# Designing a minibinder against cytidine deaminase: a residue-by-residue walkthrough

The target here is cytidine deaminase from Floccifex, a member of the enzyme family that converts cytidine to uridine. The site is a chemical patchwork. Target aromatics (Tyr43, Phe84, Trp102, Phe122) and prolines (Pro81, Pro119, Pro121) offer greasy surface, while Gln88, Tyr112 and exposed backbone groups want hydrogen-bonding partners. A binder has to serve both on the same small face. Structures and outcomes alike are computed; nothing was measured in a lab.

Target sequence: MFEKLMALLENSYSPYSHFRVSSIVVMKDGKEFSGVNIENASYGATICAERVAIFSAIASGYKPYDFEKIYVLCDSQQIQPSCFVCRQVMSEMFEKDKEVVWFSNTGESVTYRICDLCPYPFGSQCLE

The starting minibinder has 63 residues and meets the target through helix 1, helix 3 and the C-terminal loop. Each step below mutated the template, meaning the best design so far.

Starting design: QSDYEILLELDYRFKYRGVDAREIKRRVERLMRRTRDRQALHKGRLFRQELEWAIKHGLRRAV

Predicted structure:
């Protein structure tokens, strides 16, 4: 998994932050979808690698809760967390007990459950 | 300018301009105290968690 994520970094479009990010989602049937960050001069149009991977799976005909696991790698020696927008998207698409893995470019990783990243998802009892 | 657009501007400053995570967190928390927008409040909580992780681990910036 780490080597696949490292190879994907070349496809990143990150001229503003200079941080390359890659992601792979694994579906419950074993199919994989990839993403890289695609930055825009208008920041509201920027899209994170996680969202590219997730949305590619949906565009290919998969549904919410068809996801098994998500991997994210930032081209940094320090592990970088998923942004708040991606946390909300993951909480919408993944079951709460599914895992996200964050890699550094040295191969160090941490694993969290979706519910650990978004304990009060939008539309939950805490926001209604 | 909506409260969500303010959060995106703070995210821009954090990620593209390299503004310190503690300063961004203070601004997110100020917005959370005054906002009447439940969606913005929720997104602010998620951003605060992201920023707290960055501060704990001494990150220069997050993507």
């Amino acid at each position: 998994m780490f080597e696949k994520l490292m190879a994907l970094l070349e496809n990143s479009y990150s001229p503003y932050s200079h941080f390359r990010v890659s992601s792979i989602v694994v579906m419950k049937d074993g199919k994989e979808f990839s993403g890289v960050n695609i930055e825009n001069a208008s920041y509201g149009a920027t899209i994170c690698a996680e969202r590219v991977a997730i949305f590619s799976a949906i565009a290919s005909g998969y549904k919410p809760y068809d996801f098994e696991k998500i991997y994210v790698l930032c081209d940094s020696q320090q592990i970088q967390p998923s942004c708040f927008v991606c946390r909300q998207v993951m909480s919408e698409m993944f079951e709460k007990d599914k895992e996200v893995v964050w890699f550094s470019n040295t191969g160090e990783s941490v694993t969290y459950r979706i519910c650990d990243l978004c304990p009060y998802p939008f539309g939950s009892q805490c926001l209604e | 300018q909506s409260d969500y657009e303010i959060l995106l501007e703070l995210d821009y400053r954090f990620k593209y301009r390299g503004v310190d995570a503690r300063e961004i967190k203070r601004r997110v928390e100020r917005l959370m105290r005054r906002t009447r927008d439940r969606q913005a409040l929720h997104k602010g909580r998620l951003f605060r968690q992201e920023l707290e992780w960055a501060i704990k681990h001494g990150l220069r910036r997050a993507v």

## 1. Trp53→Ile and Arg61→Gln

With Trp53→Ile in helix 3 and Arg61→Gln in the C-terminal loop, predicted binding was reduced, and the template stayed as it was. Trp53 had packed on target Ile79, Pro81 and Trp102 and hydrogen-bonded to Tyr112; Arg61 had packed on Phe19. The model gave no reliable contacts for the replacements. Isoleucine is smaller and cannot hydrogen-bond through its side chain, which probably hurt.

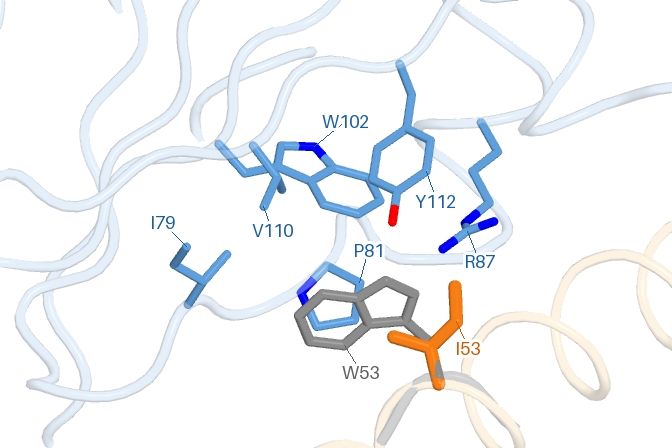
Trp53→Ile laid onto the earlier design's pose, with the old side chain gray, the new one orange and target residues including Ile79, Pro81, Trp102 and Tyr112 blue. The close-ups each come from a single predicted structure, whose polar contacts are dashed; some don't hold up in repeat predictions, and the text doesn't count them.

## 2. Asp11→Glu and His42→Asn

This step paired Asp11→Glu in helix 1 with His42→Asn in helix 3. The variant was predicted to bind worse, so neither mutation was kept. Asp11 had hydrogen-bonded to target Tyr43 and packed on Tyr43 and Phe84. His42 had hydrogen-bonded to Gln88 and the backbone of Tyr120, while packing on Pro121 and Phe122. Both new residues kept some polar character but changed size, so fit may have been the trouble.

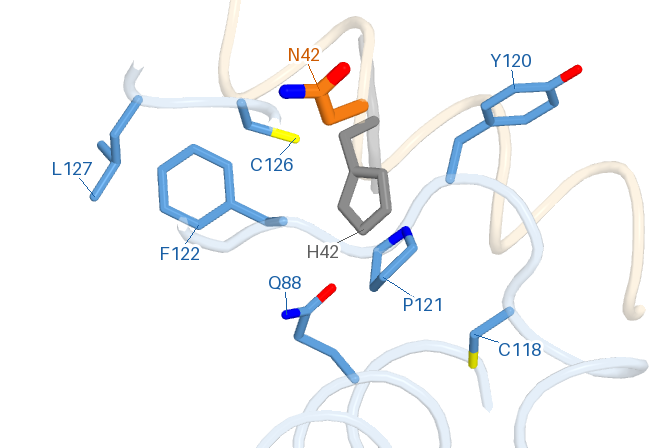
His42→Asn, drawn with target residues including Gln88, Tyr120, Pro121 and Phe122.

## 3. Leu8→Val and Arg38→Glu

Next came Leu8→Val in helix 1 and Arg38→Glu in helix 3. Predicted binding was reduced again, and the template was retained. Leu8 had only grazed target Tyr43 and Phe84, and Arg38 had no steady contact with the target. Those contacts don't explain the result, and the variant's own interface was too uncertain to help.

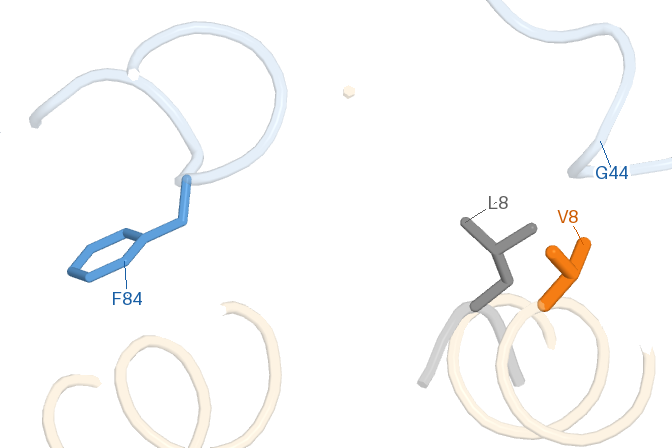
Leu8→Val, drawn with target residues Gly44 and Phe84.

## 4. Gln49→Lys and Ala62→Glu

Gln49→Lys in helix 3 was tried with Ala62→Glu in the C-terminal loop; the pair was predicted to bind worse and was dropped. Gln49 had packed on target Pro119, whereas Ala62 had no steady partner. Lysine brought a positive charge to a spot beside a nonpolar proline, a plausible cost, though the two mutations can't be separated.

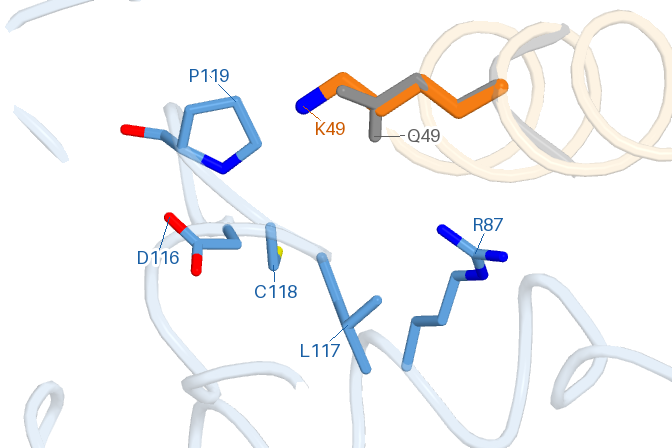
Gln49→Lys laid onto the earlier design's pose, with target residues including Leu117, Cys118 and Pro119.

## 5. Leu7→Met and Tyr12→Lys

Both mutations, Leu7→Met and Tyr12→Lys, fell in helix 1. Their combination reduced predicted binding, leaving the template unchanged. Leu7 had touched target Phe84 only lightly, but Tyr12 had packed on Tyr43. Swapping an aromatic ring for a charged, flexible chain probably weakened that packing; no dependable new contact was modelled for either residue.

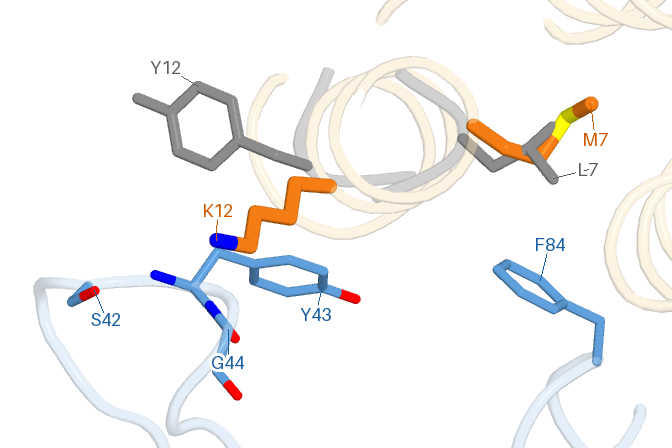
Tyr12→Lys and Leu7→Met laid onto the earlier design's pose, with target residues including Tyr43 and Phe84.

## 6. Glu50→Tyr and Ala62→Phe

Here Glu50→Tyr in helix 3 joined Ala62→Phe in the loop. Predicted binding was essentially unchanged, so the template was not replaced. Glu50 had packed on target Cys83 and hydrogen-bonded to the backbone of Phe84. Tyr50 instead hydrogen-bonded to the backbone of Ser82 and packed on Cys83, Phe84 and Arg87, while Phe62 gained packing on Phe19 and Gln80. The binder also shifted, and Asp11 lost its hydrogen bond to target Tyr43. Gains and losses may simply have offset each other.

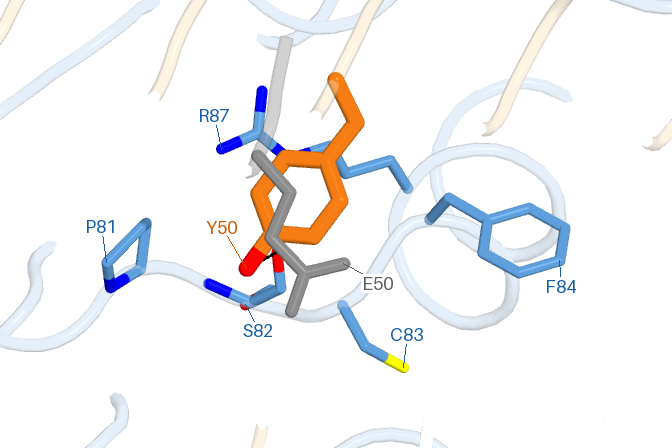
Glu50→Tyr, drawn with target residues including Ser82, Cys83, Phe84 and Arg87.

## 7. Asp11→Arg and Tyr16→Glu

Two helix 1 positions changed together: Asp11→Arg and Tyr16→Glu. The result was predicted to bind worse, and the template held. Asp11 had its hydrogen bond to target Tyr43. The binder's Tyr16 had packed on the target's Tyr16, Ser17, Glu39 and Tyr43 and hydrogen-bonded to Thr46. A new glutamate near target Glu39 would likely be repelled, though the blame can't be divided between the mutations.

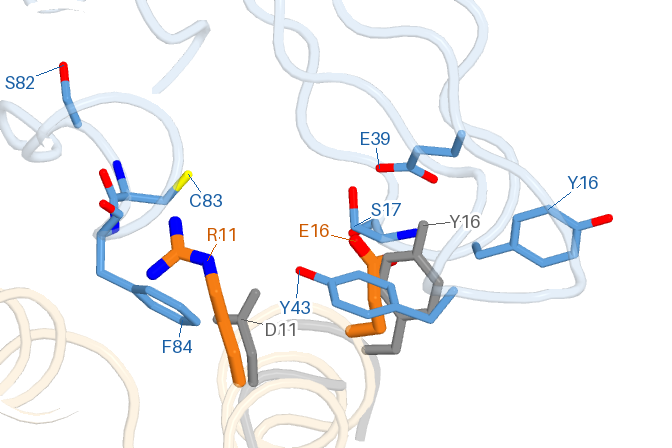
Tyr16→Glu and Asp11→Arg laid onto the earlier design's pose, with target residues including Tyr16, Glu39, Tyr43 and Phe84.

## 8. Arg45→Phe and Arg61→Tyr

Arg45→Phe in helix 3 and Arg61→Tyr in the loop each replaced a positive charge with an aromatic ring. Predicted binding was reduced, and neither was carried forward. Arg45 had no steady target contact; Arg61 had packed on target Phe19. An aromatic at 61 might have been expected to suit Phe19, so the contacts leave this result unexplained.

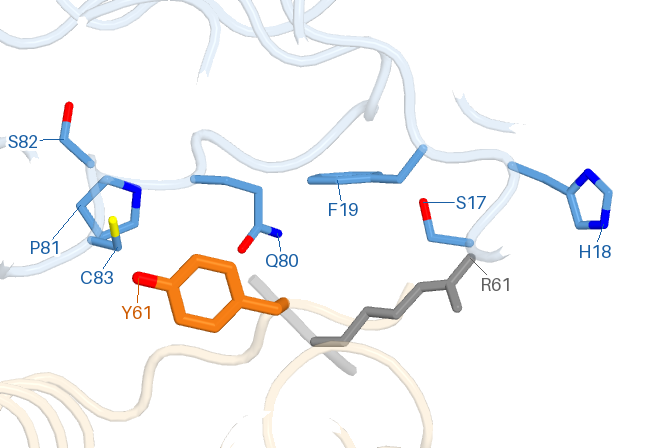
Arg61→Tyr, drawn with target residues including Phe19, Gln80 and Pro81.

## 9. Gln39→Glu and Gln49→Asn

In helix 3, Gln39→Glu was combined with Gln49→Asn. The variant was predicted to bind worse and the template stood. Gln39 had packed on target Phe122, and Gln49 on Pro119. One mutation added a charge beside an aromatic ring and the other shortened a side chain; either could have cost packing.

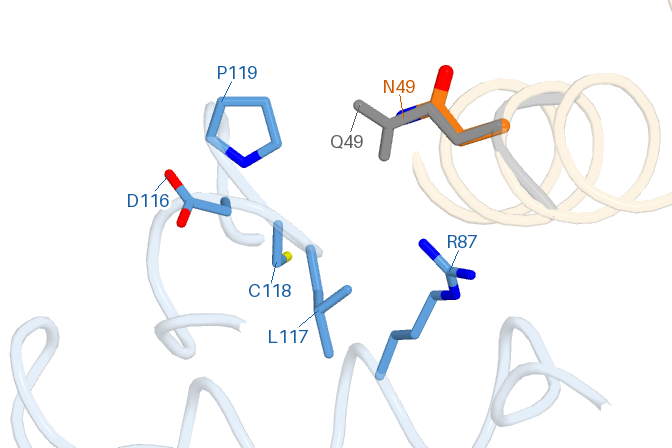
Gln49→Asn laid onto the earlier design's pose, with target residues including Asp116, Leu117 and Pro119.

## 10. Asp11→Met and Glu50→Tyr

Glu50→Tyr returned, this time with Asp11→Met in helix 1. Predicted binding was reduced, so the template kept both original residues. Asp11 had hydrogen-bonded to target Tyr43, which methionine's nonpolar side chain was poorly suited to replace. That is a reasonable suspect, since the same tyrosine had been roughly neutral beside Ala62→Phe, but different partners make the comparison imperfect.

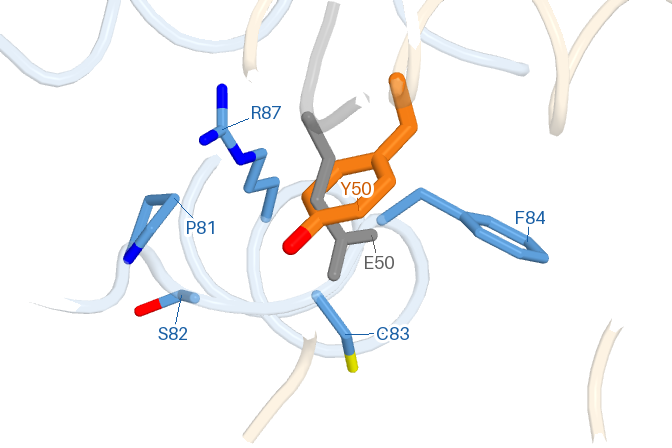
Glu50→Tyr, drawn with target residues including Ser82, Cys83, Phe84 and Arg87.

## 11. His42→Val and His57→Tyr

Two helix 3 histidines were replaced, His42→Val and His57→Tyr. The design was predicted to bind worse and was set aside. His42 had hydrogen-bonded to target Gln88 and the backbone of Tyr120, and packed on Pro121 and Phe122; His57 had only brushed Gln78. Valine's side chain can pack but cannot hydrogen-bond, a likely loss at position 42.

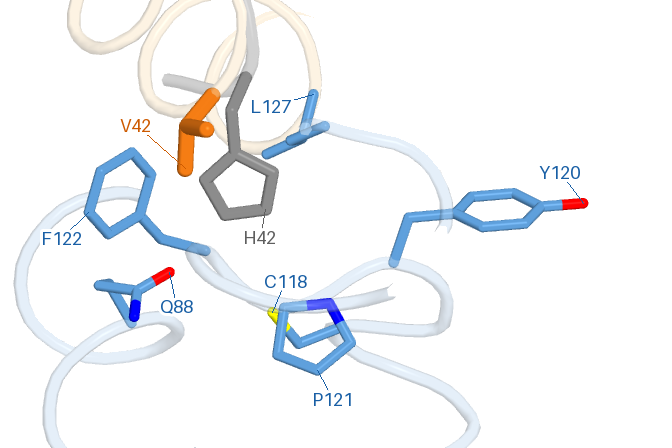
His42→Val laid onto the earlier design's pose, with target residues including Gln88, Tyr120, Pro121 and Phe122.

## 12. Leu46→Ile and Trp53→Met

Leu46→Ile and Trp53→Met, both in helix 3, swapped nonpolar residues for other nonpolar residues. Predicted binding was still reduced, and the template remained. Leu46 had packed on target Phe84, Gln88 and Cys118, and Trp53 on Ile79, Pro81 and Trp102 with a hydrogen bond to Tyr112. Greasiness alone was apparently not enough: methionine lacks tryptophan's broad ring and its hydrogen-bonding group.

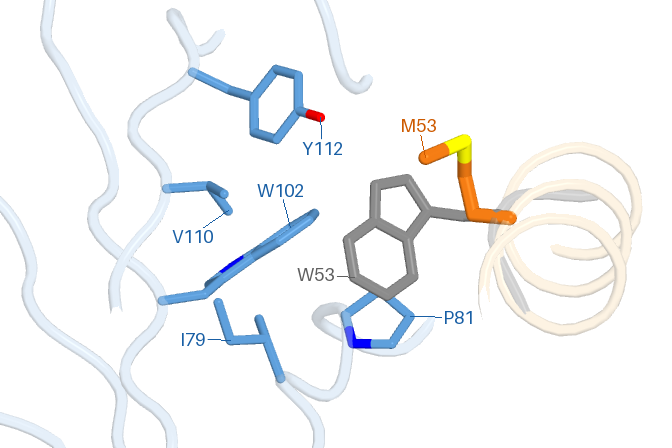
Trp53→Met laid onto the earlier design's pose, with target residues including Ile79, Pro81, Trp102 and Tyr112.

## 13. Gln39→Thr and Trp53→Arg

With Gln39→Thr and Trp53→Arg in helix 3, the binder was predicted to bind worse, and the template was kept. Gln39 had packed on target Phe122, while Trp53 filled the region around Ile79, Pro81 and Trp102. Arginine can hydrogen-bond, but its charge was probably a poor match for that largely nonpolar pocket.

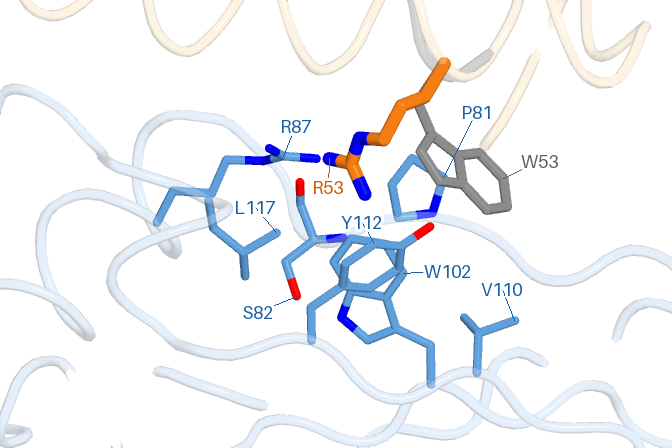
Trp53→Arg laid onto the earlier design's pose, with target residues including Pro81, Trp102 and Tyr112.

## 14. Tyr16→Arg and Phe47→Leu

Tyr16→Arg in helix 1 accompanied Phe47→Leu in helix 3. Predicted binding was reduced, and the template carried on unaltered. The binder's Tyr16 had packed on target Tyr16, Ser17, Glu39 and Tyr43 and hydrogen-bonded to Thr46; Phe47 had packed on Phe84. Both mutations removed an aromatic ring from an aromatic neighborhood, which may be the shared problem.

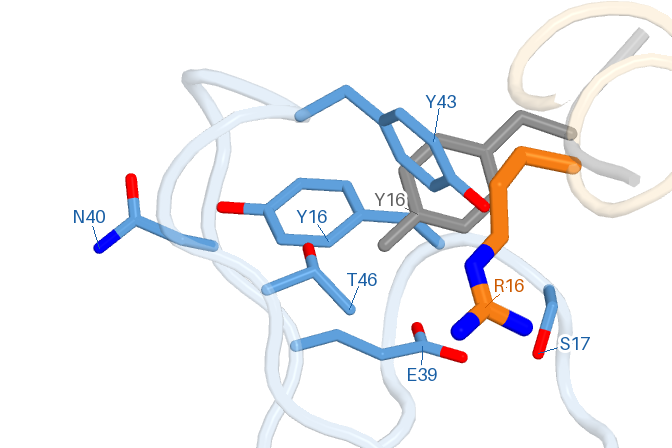
Tyr16→Arg laid onto the earlier design's pose, with target residues including Tyr16, Glu39, Tyr43 and Thr46.

## 15. Lys43→Met and Leu46→Met

Lys43→Met and Leu46→Met put two methionines into helix 3. Predicted binding was improved by a large margin, and this design became the new template. Lys43 had packed on target Phe84; Met43 packed on Phe84 and Gln88. Met46 kept the contacts of Leu46 with Phe84, Gln88 and Cys118 and added Arg87. Elsewhere, Lys15 began packing on Tyr43, while His42 lost its hydrogen bond to Gln88. Removing a charge beside Phe84 probably helped, but this step alone couldn't credit either mutation.

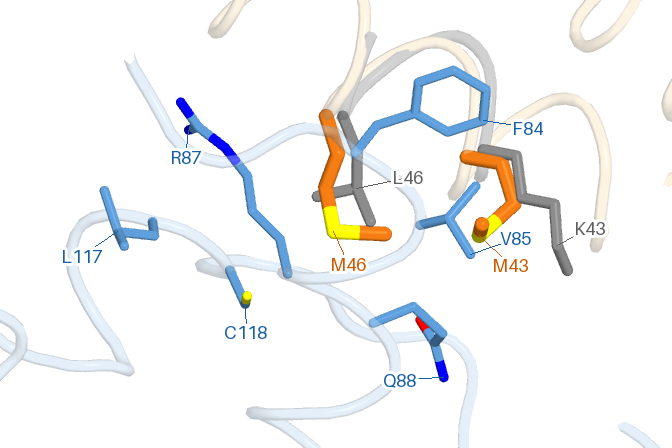
Leu46→Met and Lys43→Met, drawn with target residues including Phe84, Arg87, Gln88 and Cys118.

## 16. Lys15→Arg and Glu50→Trp

On the new template, Lys15→Arg in helix 1 was paired with Glu50→Trp in helix 3. The pair was predicted to bind much worse, and the template was unaffected. Lys15 had packed on target Tyr43, and Glu50 on Cys83 with a hydrogen bond to the backbone of Phe84. Tryptophan's bulk may have fitted poorly at 50, since Lys15→Arg preserved the charge.

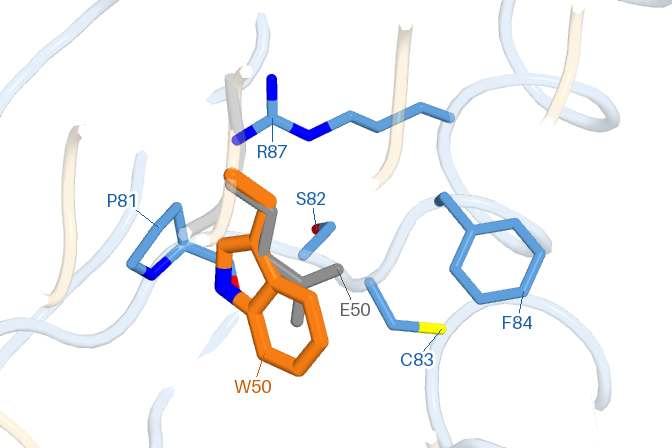
Glu50→Trp, drawn with target residues including Pro81, Cys83, Phe84 and Arg87.

## 17. Glu50→Met and Val63→Asn

Glu50→Met and Val63→Asn, the latter at the very end of the loop, again made predicted binding much worse; the template survived intact. Met50 packed on target Pro81, Cys83 and Arg87 but lost Glu50's hydrogen bond to the backbone of Phe84. Asn63 gave up Val63's packing on His18. The binder's Tyr16 also lost a hydrogen bond to the backbone of Asn40, and Arg61 its packing on Phe19. The lost polar contacts probably outweighed the extra packing.

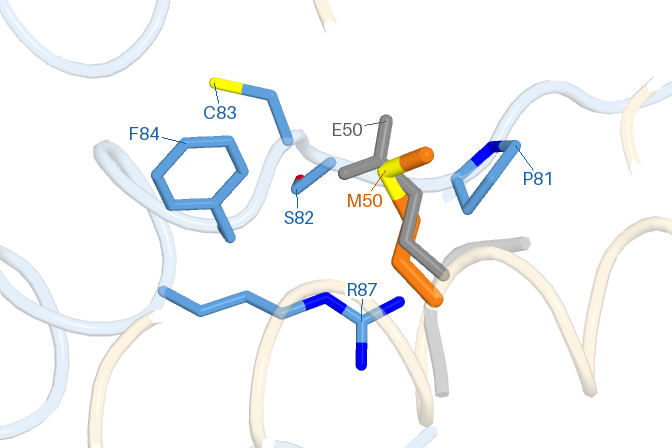
Glu50→Met, drawn with target residues including Pro81, Cys83, Phe84 and Arg87.

## 18. Tyr4→Phe and Met46→Leu

Tyr4→Phe in helix 1 was combined with Met46→Leu, which restored the starting residue in helix 3. Predicted binding was improved, and the design became the template. Leu46 held the same partners as Met46: target Phe84, Arg87, Gln88 and Cys118. Phe4 still only skimmed Phe84. His42 regained its hydrogen bond to Gln88, and Glu50 added packing on Pro81. These recovered contacts may account for the gain, but which mutation brought them is unclear.

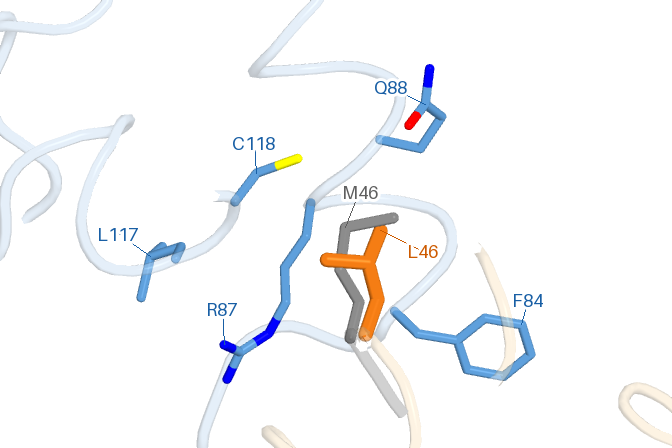
Met46→Leu, drawn with target residues including Phe84, Arg87, Gln88 and Cys118.

## The final design

The design from step 18 was the overall best, predicted to bind far better than the start. It differs from the start only by Tyr4→Phe and Lys43→Met.

Final design: QSDFEILLELDYRFKYRGVDAREIKRRVERLMRRTRDRQALHMGRLFRQELEWAIKHGLRRAV

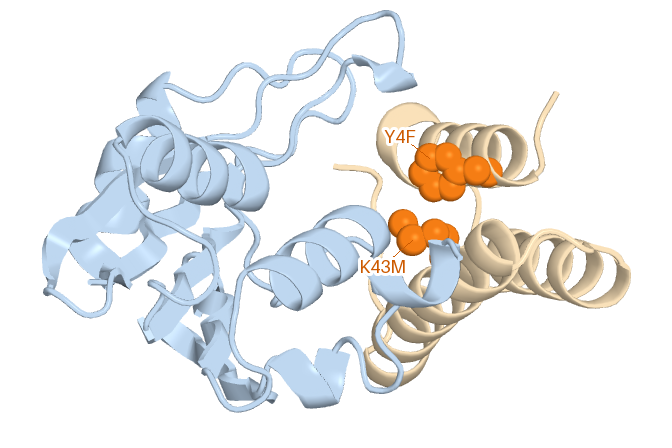
The whole final complex, with the target pale blue, the binder pale orange and the side chains that differ from the start shown as orange spheres.

## What this target wants from a binder

The predictions favor a nonpolar, flexible residue at 43, where methionine meets target Phe84, Val85 and Gln88. Its benefit was never isolated, but it stayed in both improved designs. Leucine at 46 looks sufficient beside it, and methionine there was not essential.

Position 53 favors tryptophan: Ile, Met and Arg all came out worse, always with a partner mutation. Tyrosine at 16 and aromatics at 12 and 47 also appear worth keeping near target Tyr43 and Phe84. For polar contacts, the predictions favor Asp11 for Tyr43 and His42 for Gln88 and the backbone of Tyr120. Glu50 is the safest choice seen for the backbone of Phe84; Tyr was neutral once and worse once, while Trp and Met came with large losses.

Gln39 and Gln49 are best left neutral and full length, judging from paired tests. The predictions advise against placing charge on the nonpolar patches, or trading a hydrogen bond for grease alone. Since nearly every step changed two residues at once, single mutations at 43, 46 and 50 would be the most informative next tests.